The target is the MATH domain and coiled-coil domain-containing protein At3g58410-like from Macadamia integrifolia.

Target sequence, possibly a single domain of the protein: MTAGAISCNHIWKIEKFSELVKEFHSSEVFTAGDHKWRVNIWPKGNREEKGKSLSLFLELNDLTTLLPGRGVYVEAQLRVVDQVNGKHVERKFTVWFNDSIKTWGWGNFLSLNSLINQSKGYLVKDVCIIEAHLQLIGAIEKLGQKLE

Starting nanobody, numbered sequentially along the chain: QVQLVESGGGVVQTGDSLMLSCTVSGHTSNLEEMGWFRQTPRKQREFVAAIIIKDGVRIYGNSVKGRFTVSRDNAKNMVYLRMNSLKPEDTAVYFCAVQNIFSIGEDEYDLTRYWGQGTQVTVSS

Structure prediction before any mutation:
């Protein structure tokens, strides 16, 4: 049981990974705190990483625009699971998500050479497993409202 | 590329106040936030407080809200932590931390966090 803590572990199991034809794909939307999130993956890389790396980004997917001065301060870890040896590829960040910065991650999350190397366990029976662990940290002292 | 120098740590008594300061120099044009983390030997680092430079928003960890105040001197790239009503559980090494933000594409960002060497704060009973 989580006493007062706001955290979420989201697991995204991507089956038939080699059959993904779109440039990028999104996970189902999940909830952490009072906010909606999803993970975006570029299986063959975005932008300058095309053909080089798997790209992986976390997105604040709230449907309403955040007010100025509002945001979510998040400690997050994105992971590509090593299904064989447990040597996951993990990247951790702490970011103020807001109306200007709603997406954060790495274009060069995992090289394609490592991804397709069957001995490394990132693809097993054409399944790739992505995990996102989010922990909402901190409380906002300054709100955009005036006192009267 | 970014250098951080903390000062102001020391030994104080329960209930005392203390102010930490941090001077940030080097490549500072892309800083998104300035702030403070702390760590005891047996725990992972804990977020203490930060200022978001663009908006001036101040953010506090739950254990320090109401007791600690983070502030900034824009002209000198300095960040401060005023610590009031100190408790023994506030004993830790306090690290100044800043975070750059780098665009790696449209609406996509990467970031680098820089850390100071830390300054010890010890709160006696």
């Amino acid at each position: 049981m989580t006493a007062g803590a706001i955290s979420c572990n989201h697991i995204w199991k991507i089956e038939k990974f080699s059959e993904l034809v779109k440039e990028f794909h999104s996970s189902e939307v999940f909830t952490a705190g009072d906010h909606k999130w999803r993970v975006n993956i570029w299986p063959k890389g975005n932008r300058e990483e095309k053909g080089k790396s798997l790209s992986l980004f976390l997105e604040l997917n709230d449907l309403t625009t955040l007010l100025p001065g509002r945001g979510v301060y998040v400690e997050a870890q994105l992971r590509v699971v090593d299904q064989v040896n447990g040597k996951h590829v993990e990247r951790k960040f702490t970011v103020w998500f807001n109306d200007s910065i709603k997406t954060w991650g790495w274009g060069n999350f995992l090289s394609l050479n490592s991804l397709i190397n069957q001995s490394k366990g990132y693809l097993v029976k054409d399944v790739c497993i992505i995990e996102a662990h989010l922990q909402l940290i901190g409380a906002i002292e300054k709100l955009g409202q005036k006192l009267e | 590329q970014v250098q951080l120098v903390e000062s102001g740590g020391g030994v104080v008594q329960t209930g005392d106040s203390l102010m930490l300061s941090c001077t940030v120099s080097g490549h500072t044009s892309n800083l998104e936030e300035m702030g403070w983390f702390r760590q005891t030997p047996r725990k992972q680092r804990e977020f203490v407080a930060a200022i978001i430079i663009k908006d001036g928003v101040r953010i506090y960890g739950n254990s320090v809200k109401g007791r600690f105040t983070v502030s900034r001197d824009n002209a000198k790239n300095m960040v401060y932590l005023r610590m009031n009503s100190l408790k023994p559980e506030d004993t830790a090494v306090y690290f100044c931390a800043v975070q750059n933000i780098f665009s790696i594409g449209e609406d996509e960002y990467d970031l680098t966090r820089y850390w100071g060497q830390g300054t010890q704060v010890t709160v006696s009973s």

All structures and binding outcomes here are computer predictions, not measurements.

## Trial 1: Positions 59, 106, 109 and 111

What happens when the nanobody takes Ile59→Leu in CDR2 along with Glu106→Gln, Tyr109→Ala and Leu111→Ile in CDR3?

The variant scores below the starting design, which remains the baseline, the best design so far. Originally, binder Ile59 rests against target Tyr73, Trp96 and Gly138, binder Tyr109 and Leu111 both contact target Trp104, and binder Glu106 only grazes target Arg47. The variant cannot be placed reliably, so its contacts are unknown. Losing the tyrosine ring plausibly costs packing, but any of these mutations could contribute.

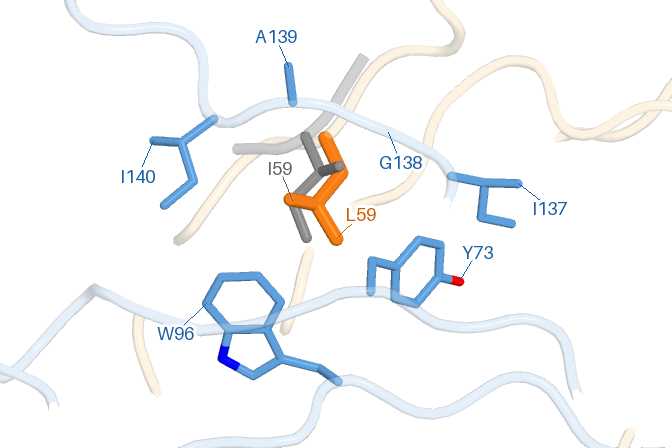
Ile59→Leu near target Tyr73, Trp96 and Gly138, with the old side chain gray, the new one orange and target residues blue. Only one of the repeated predictions is pictured each time, with dashes for its possible hydrogen bonds; the text goes by what most predictions agree on, which may be fewer bonds.

## Trial 2: Position 52

How does Ile52→Trp, alone in CDR2, affect the design?

Predicted affinity is lower, and the mutation is dropped. Binder Ile52 lies against target Trp96, an aliphatic side chain on an aromatic face. With tryptophan in its place, no dependable binding arrangement emerges. Both residues are hydrophobic, so shape may matter here, with the broad, rigid indole fitting less well than isoleucine.

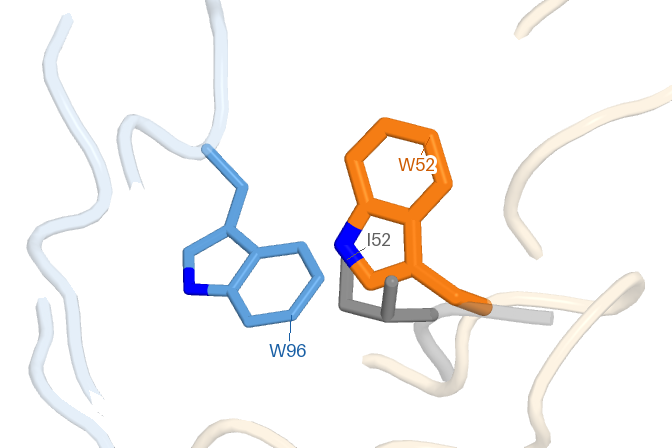
Ile52→Trp beside target Trp96.

## Trial 3: Positions 59, 105, 110 and 111

What comes of combining Ile59→Tyr in CDR2 with Gly105→Ala, Asp110→Phe and Leu111→Ile in CDR3?

This set scores far below the baseline and is discarded. Binder Gly105 and Asp110 have only marginal contact to lose, whereas binder Ile59 sits against target Tyr73 and Trp96, and binder Leu111 against target Val95 and Trp104. Tyrosine could crowd the first patch, and isoleucine's branching could disturb the second. The variant's position is too uncertain to check either idea.

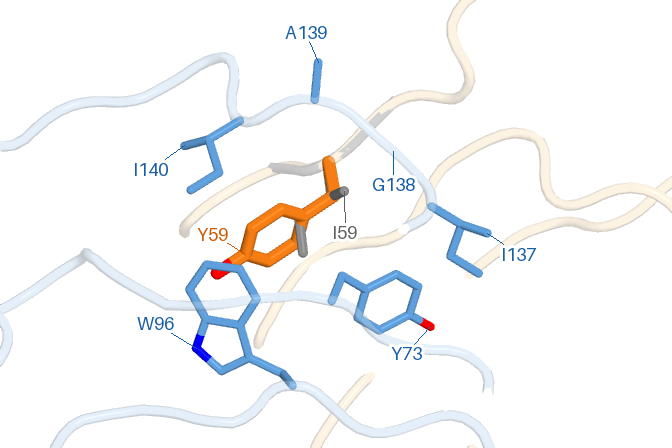
Ile59→Tyr near target Tyr73, Trp96 and Gly138, with the variant laid onto the earlier design's pose.

## Trial 4: Positions 57, 99, 106 and 111

How does the nanobody fare with Val57→Asp in CDR2 plus Gln99→Val, Glu106→Trp and Leu111→Ile in CDR3?

The combination is predicted to weaken binding greatly, so the baseline stands. Binder Val57 normally contacts target Gly69 and Trp96, and binder Gln99 hydrogen-bonds to the backbone of target Thr94. No trustworthy complex is obtained for the variant. Aspartate brings charge to a nonpolar contact and valine cannot make a side-chain hydrogen bond, which are both plausible but untested causes.

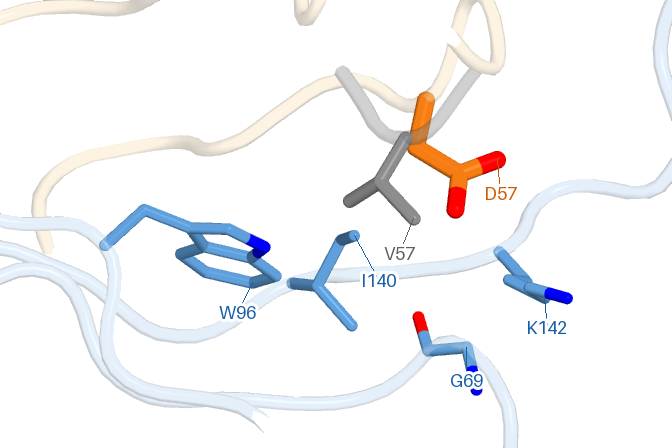
Val57→Asp near target Gly69, Trp96, Ile140 and Lys142.

## Trial 5: Position 110

What does lengthening an acidic CDR3 side chain with Asp110→Glu do?

It scores above the starting design and becomes the baseline. Binder Asp110 only skims target Trp104, Gly105 and Trp106. Glutamate lies against target Trp106 and hydrogen-bonds to the backbone of target Gly107, so the extra methylene seems to supply useful reach at the same charge. Nearby, binder Glu108 gives up its hydrogen bond to target Asn46 and gains contact with target Thr103, while binder Tyr109 adds a backbone hydrogen bond to that threonine.

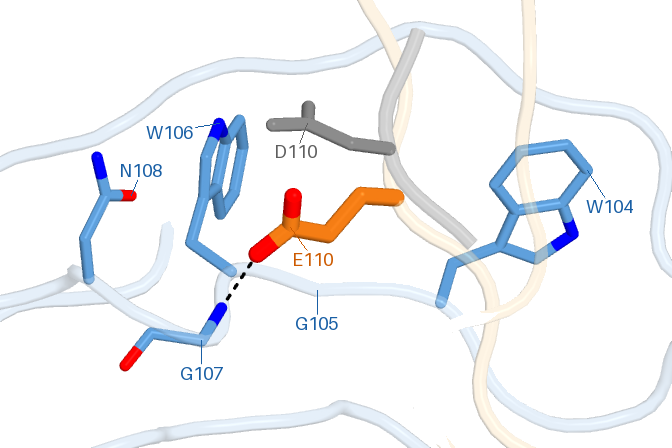
Asp110→Glu beside target Trp104, Trp106 and Gly107.

## Trial 6: Positions 33, 52, 55 and 99

What follows from Glu33→Trp in CDR1, Ile52→Tyr and Asp55→Asn in CDR2, and Gln99→Thr in CDR3?

Predicted affinity is much lower, and none of them is kept. In the baseline, binder Glu33 both hydrogen-bonds to and rests on target Tyr73, while binder Ile52 covers target Trp96. Binder Asp55 and Gln99 make only light contact. The variant has no reliable placement, but large rings at both 33 and 52 may crowd this aromatic patch, and tryptophan cannot accept a hydrogen bond as glutamate does.

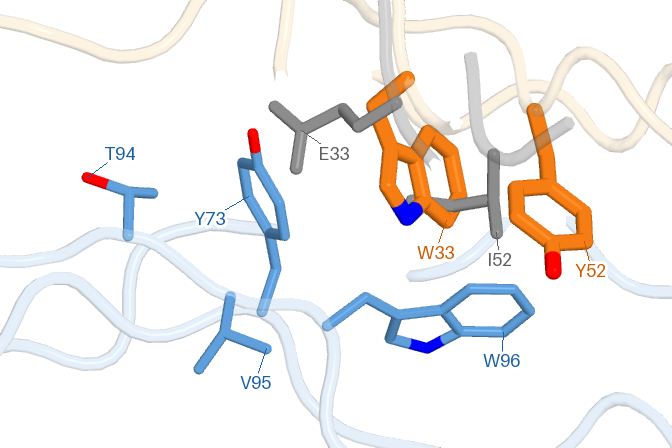
Glu33→Trp and Ile52→Tyr near target Tyr73, Thr94, Val95 and Trp96.

## Trial 7: Position 108

What is the effect of trimming a CDR3 side chain with Glu108→Ala?

The variant scores below the baseline and is set aside. Binder Glu108 lies against target Trp42, Phe57 and Thr103, whereas alanine makes no lasting contact. Binder Glu110 also loses its contact with target Trp106. This suggests that position 108 needs enough length to reach the target, and that even a charged residue can contribute packing through its carbon chain.

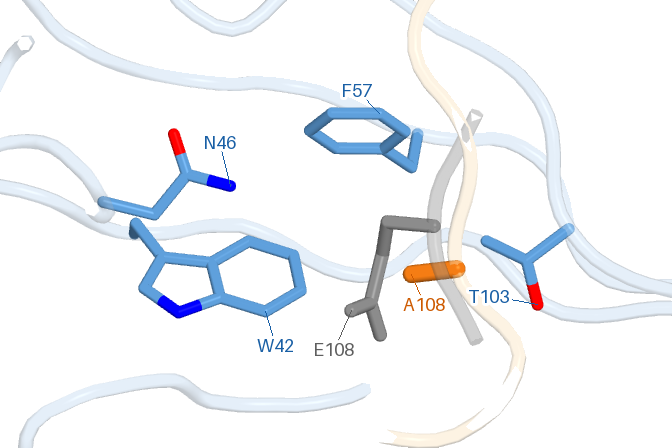
Glu108→Ala near target Trp42, Asn46, Phe57 and Thr103.

## Trial 8: Positions 57, 58, 109 and 111

How do Val57→Phe and Arg58→Val in CDR2 work with Tyr109→Glu and Leu111→Phe in CDR3?

Together they are predicted to weaken binding sharply, leaving the baseline unchanged. Binder Arg58 pairs with target Glu141 through the backbone, which valine could in principle preserve. The other mutations alter nonpolar contacts: binder Val57 on target Trp96, and binder Tyr109 and Leu111 on target Trp104. Added bulk or misplaced charge could be responsible, but the modelled complex is too doubtful to tell.

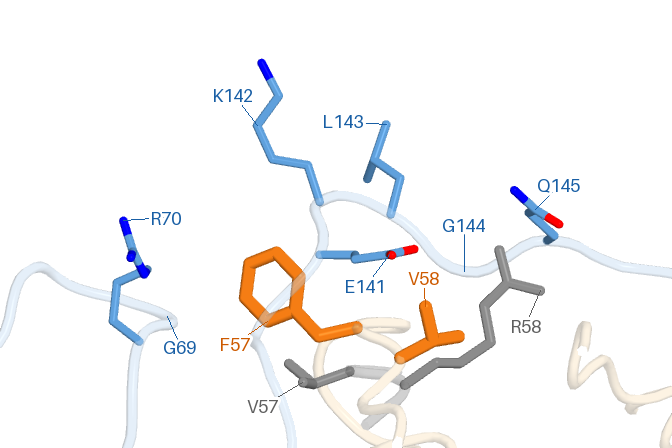
Arg58→Val and Val57→Phe near target Gly69, Arg70, Glu141 and Lys142.

## Trial 9: Positions 32, 55, 56 and 104

What results from Glu32→Tyr in CDR1, Asp55→Glu and Gly56→Glu in CDR2, and Ile104→Leu in CDR3?

Predicted affinity is lower, so the set is not carried forward. There are local gains: binder Tyr32 keeps the contact with target Trp104 and adds a hydrogen bond to the backbone of target Trp96, while binder Glu55 hydrogen-bonds to target Asn98. Binder Leu104 still meets target Phe57 but lacks the earlier backbone hydrogen bond to target Arg47.

In addition, binder Val57 leaves target Gly69, and binder Arg58 and Tyr60 lose their contacts with target Glu141. Loosening this edge of the interface may outweigh the new bonds.

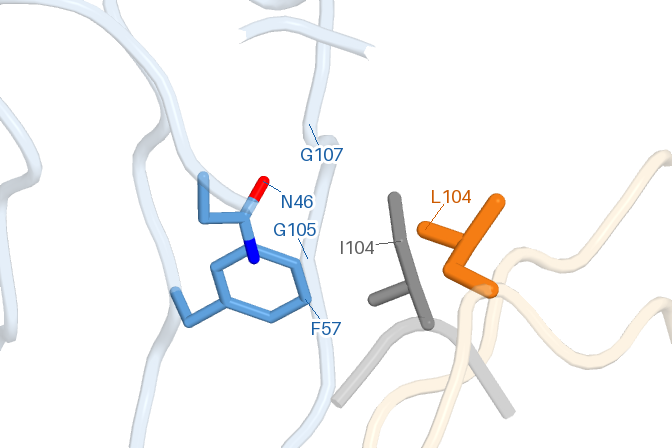
Ile104→Leu near target Asn46, Phe57, Gly105 and Gly107.

## Trial 10: Positions 52, 56, 59 and 113

Where do Ile52→Leu, Gly56→Gln and Ile59→Tyr in CDR2, with Arg113→Tyr in CDR3, leave the design?

It scores far below the baseline, which is retained. Both binder isoleucines contact target Trp96, binder Arg113 hydrogen-bonds to the backbone of target Thr94, and binder Gly56 is peripheral. The prediction offers no credible arrangement for the variant. Reshaping both residues on that tryptophan may spoil the fit, though the loss of arginine could matter too.

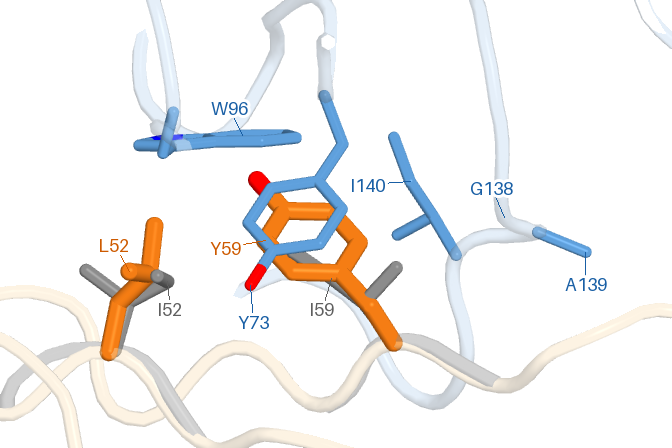
Ile59→Tyr and Ile52→Leu near target Tyr73 and Trp96, with the variant laid onto the earlier design's pose.

## Trial 11: Positions 55 and 109

What happens when Asp55→Asn in CDR2 accompanies Tyr109→Gly in CDR3?

The pair is predicted to weaken binding and is dropped. Binder Tyr109 rests on target Ile101 and Trp104 and forms backbone hydrogen bonds with target Thr103 and Gly105. Glycine leaves only faint contact, and binder Asn55 loses the little that aspartate had. The nanobody shifts, with its Ile104 leaving target Phe57 and its Glu108 leaving target Trp42. Removing the ring and freeing the backbone is the likelier cause, although this trial does not isolate it.

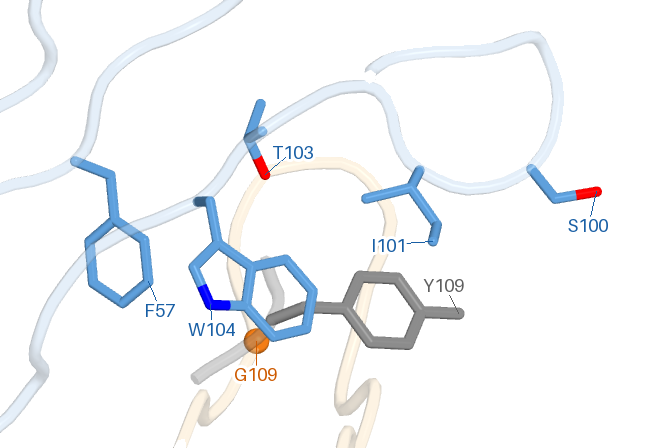
Tyr109→Gly near target Ile101, Thr103 and Trp104.

## Trial 12: Position 109

How does the single CDR3 mutation Tyr109→Thr compare?

It scores below the baseline, so tyrosine stays. Binder Thr109 touches target Trp104 and hydrogen-bonds to the backbone of target Thr103, but loses the contact with target Ile101 and the backbone pairing with target Gly105. Binder Ile101, Glu108 and Glu110 also lose packing. The tyrosine therefore appears to help seat the surrounding loop as well as cover target surface.

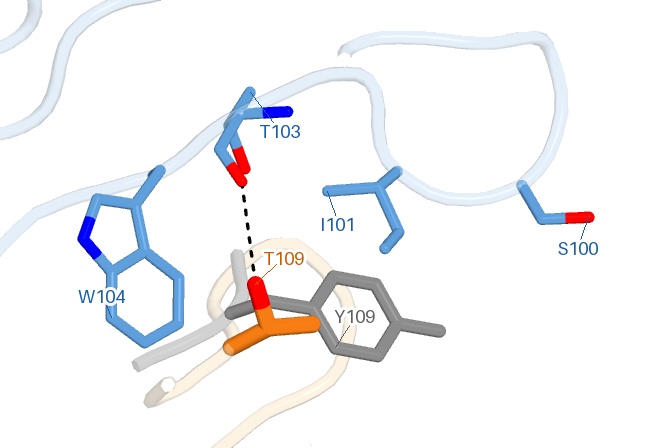
Tyr109→Thr near target Ser100, Ile101, Thr103 and Trp104.

## Trial 13: Positions 59 and 105

What is the effect of Ile59→Asn in CDR2 together with Gly105→Asn in CDR3?

Predicted affinity is far lower, and neither mutation is adopted. Binder Ile59 sits against target Tyr73, Trp96 and Gly138, while binder Gly105 only brushes target Asn46 and Arg47. The variant's placement is unreliable. A polar amide probably suits the aromatic patch poorly, but replacing glycine may also restrict the loop's shape.

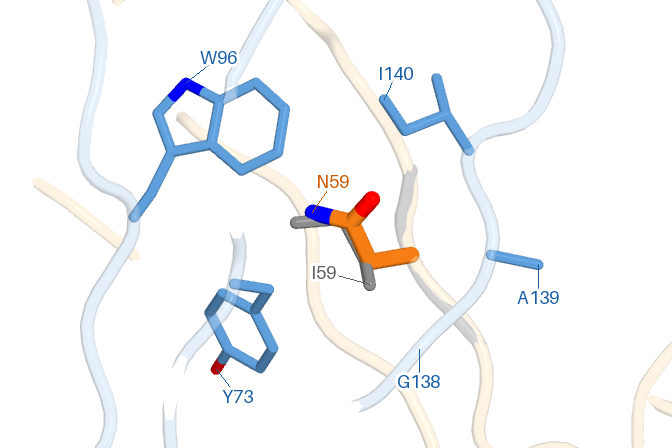
Ile59→Asn near target Tyr73, Trp96 and Gly138, with the variant laid onto the earlier design's pose.

## Trial 14: Positions 32, 101, 106 and 108

What comes of Glu32→Tyr in CDR1 with Ile101→Leu, Glu106→Pro and Glu108→Tyr in CDR3?

Predicted affinity is higher, and this variant becomes the baseline. Binder Tyr108 keeps glutamate's contacts with target Trp42, Phe57 and Thr103 and adds a hydrogen bond to target Asn40. Binder Tyr32 extends from target Trp104 onto Trp96 and Ile101, hydrogen-bonding to target Asn98 and the Trp96 backbone. Binder Leu101 keeps target Trp104 and adds target Ile101, while binder Pro106 has no stable contact.

Elsewhere, binder Leu111 gains backbone pairing with target Gly105, and binder Glu110 leaves target Trp106. Tyrosine's ring and hydroxyl seem suited to these mixed aromatic and polar surfaces, but no mutation earns the credit alone. Glu32→Tyr was also part of the lower-scoring set in trial 9.

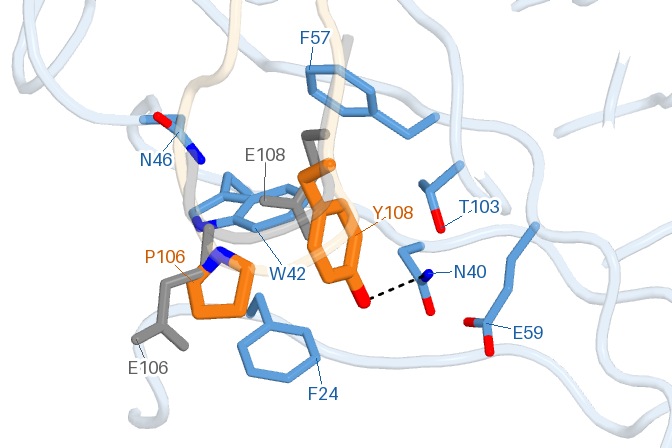
Glu108→Tyr and Glu106→Pro near target Asn40, Trp42, Phe57 and Thr103.

## Trial 15: Positions 52 and 100

How does the design respond to Ile52→Gln in CDR2 and Asn100→Leu in CDR3?

It scores far below the baseline, and both are discarded. Binder Gln52 only grazes target Tyr73 and Trp96, where isoleucine rested on the tryptophan. Binder Leu100 loses asparagine's faint contact with target Trp104. The nanobody moves, and its Tyr32 comes off both target tryptophans. Together with trial 2, this suggests that position 52 needs a suitable shape as well as nonpolar character, though Asn100→Leu may share the cost.

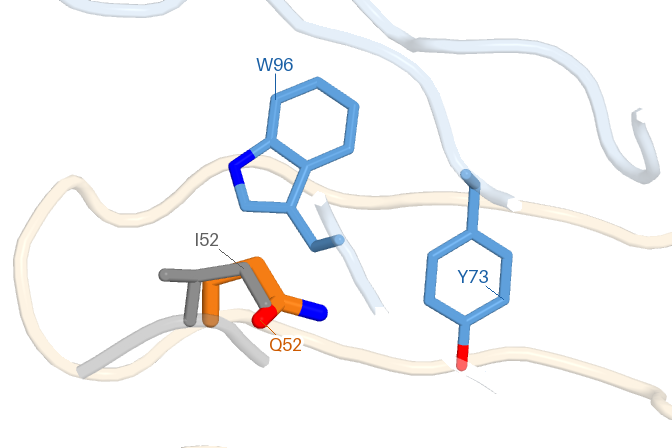
Ile52→Gln beside target Tyr73 and Trp96.

## Trial 16: Positions 103 and 104

What do the neighboring CDR3 mutations Ser103→Pro and Ile104→Val do?

They are predicted to strengthen binding, and both join the baseline. Their own contacts do not explain this: binder position 103 has no steady partner either way, and binder Val104 loses isoleucine's contact with target Phe57.

The pose shifts, however. Binder Pro106 now meets target Glu48, binder Asp107 meets target Arg47, and binder Gln99 hydrogen-bonds to the backbone of target Thr94. Binder Tyr32 gives up its packing on target Trp96 and Ile101 and its bond to target Asn98. The benefit may be indirect, coming from a reshaped or stiffer loop.

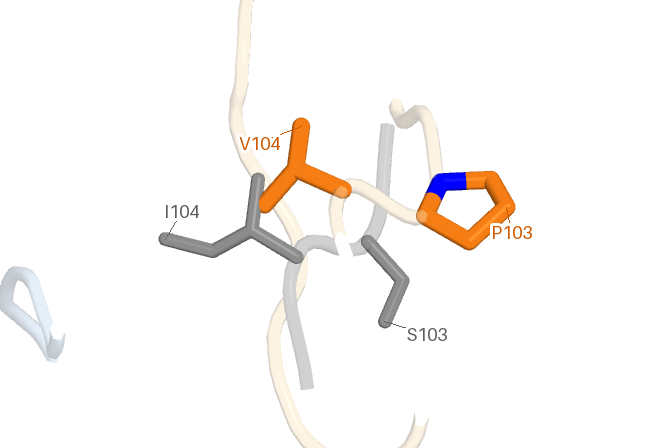
Ile104→Val and Ser103→Pro, with the old binder laid onto the new pose and no target residue close enough to be drawn.

## Trial 17: Position 108

What happens when Tyr108→Glu restores the original residue at this CDR3 position?

Predicted affinity is much lower, so tyrosine is kept. In the current pose, binder Tyr108 lies against target Glu48, Phe57 and Gly107 and hydrogen-bonds to the backbone of target Asn46. Glutamate bonds to the backbone of target Gly107 instead, but loses that packing and brings negative charge close to target Glu48 and Glu49. Binder Asp107 also loses its packing on target Arg47. Lost aromatic contact and charge repulsion probably both contribute, showing how a residue accommodated in an earlier loop arrangement can be costly in a later one.

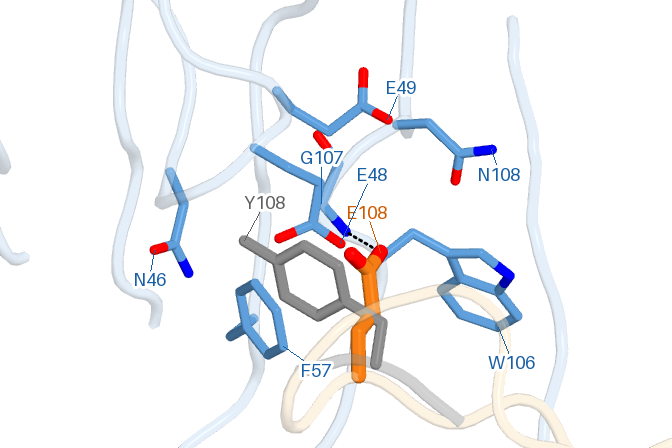
Tyr108→Glu near target Asn46, Glu48, Glu49 and Phe57.

## The best design and what the target wants

The best design comes from trial 16 and scores far above the start, with a confidently predicted interface. It carries Glu32→Tyr, Ile101→Leu, Ser103→Pro, Ile104→Val, Glu106→Pro, Glu108→Tyr and Asp110→Glu.

Final sequence: QVQLVESGGGVVQTGDSLMLSCTVSGHTSNLYEMGWFRQTPRKQREFVAAIIIKDGVRIYGNSVKGRFTVSRDNAKNMVYLRMNSLKPEDTAVYFCAVQNLFPVGPDYYELTRYWGQGTQVTVSS

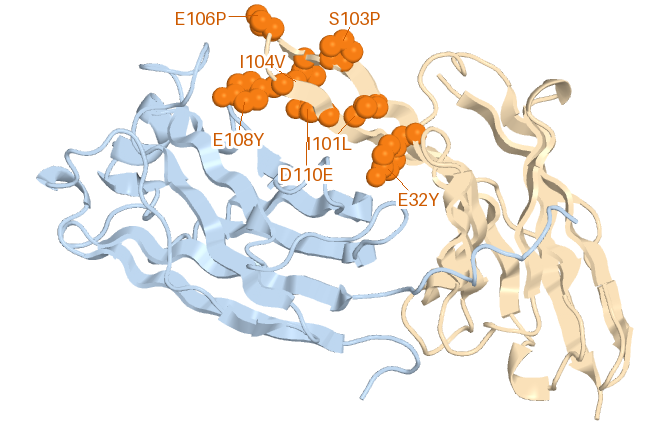
The whole final complex, with the target pale blue, the binder pale orange and side chains that differ from the start shown as orange spheres.

The predictions favor compact, branched hydrophobic residues around target Tyr73 and Trp96, supplied by binder Ile52, Val57 and Ile59, with framework Phe47 alongside. Every variant altering those three positions scores lower, although only position 52 is tested alone. Binder Leu101 and Leu111 provide similar nonpolar cover for target Trp104.

Polar contacts surround this packing. Binder Glu33 hydrogen-bonds to target Tyr73, binder Tyr32 to the backbone of target Trp96, and binder Gln99 and Arg113 to target Thr94. Binder Arg58 and Tyr60 pair through the backbone with target Glu141 and Ala139, and binder Asp107 forms a salt bridge with target Arg47.

In CDR3, the clearest preference is for tyrosine at 108, against target Phe57 and Glu48. Single mutations in earlier poses also favor tyrosine over threonine at 109 and glutamate over aspartate at 110, though neither is a main contact in the final complex. Binder Pro103 and Val104 are favored as a pair, possibly for loop shape. The predictions argue against bulky or polar replacements around target Trp96, small side chains at binder positions 108 and 109, and an acidic residue at 108 when it faces target Glu48 and Glu49.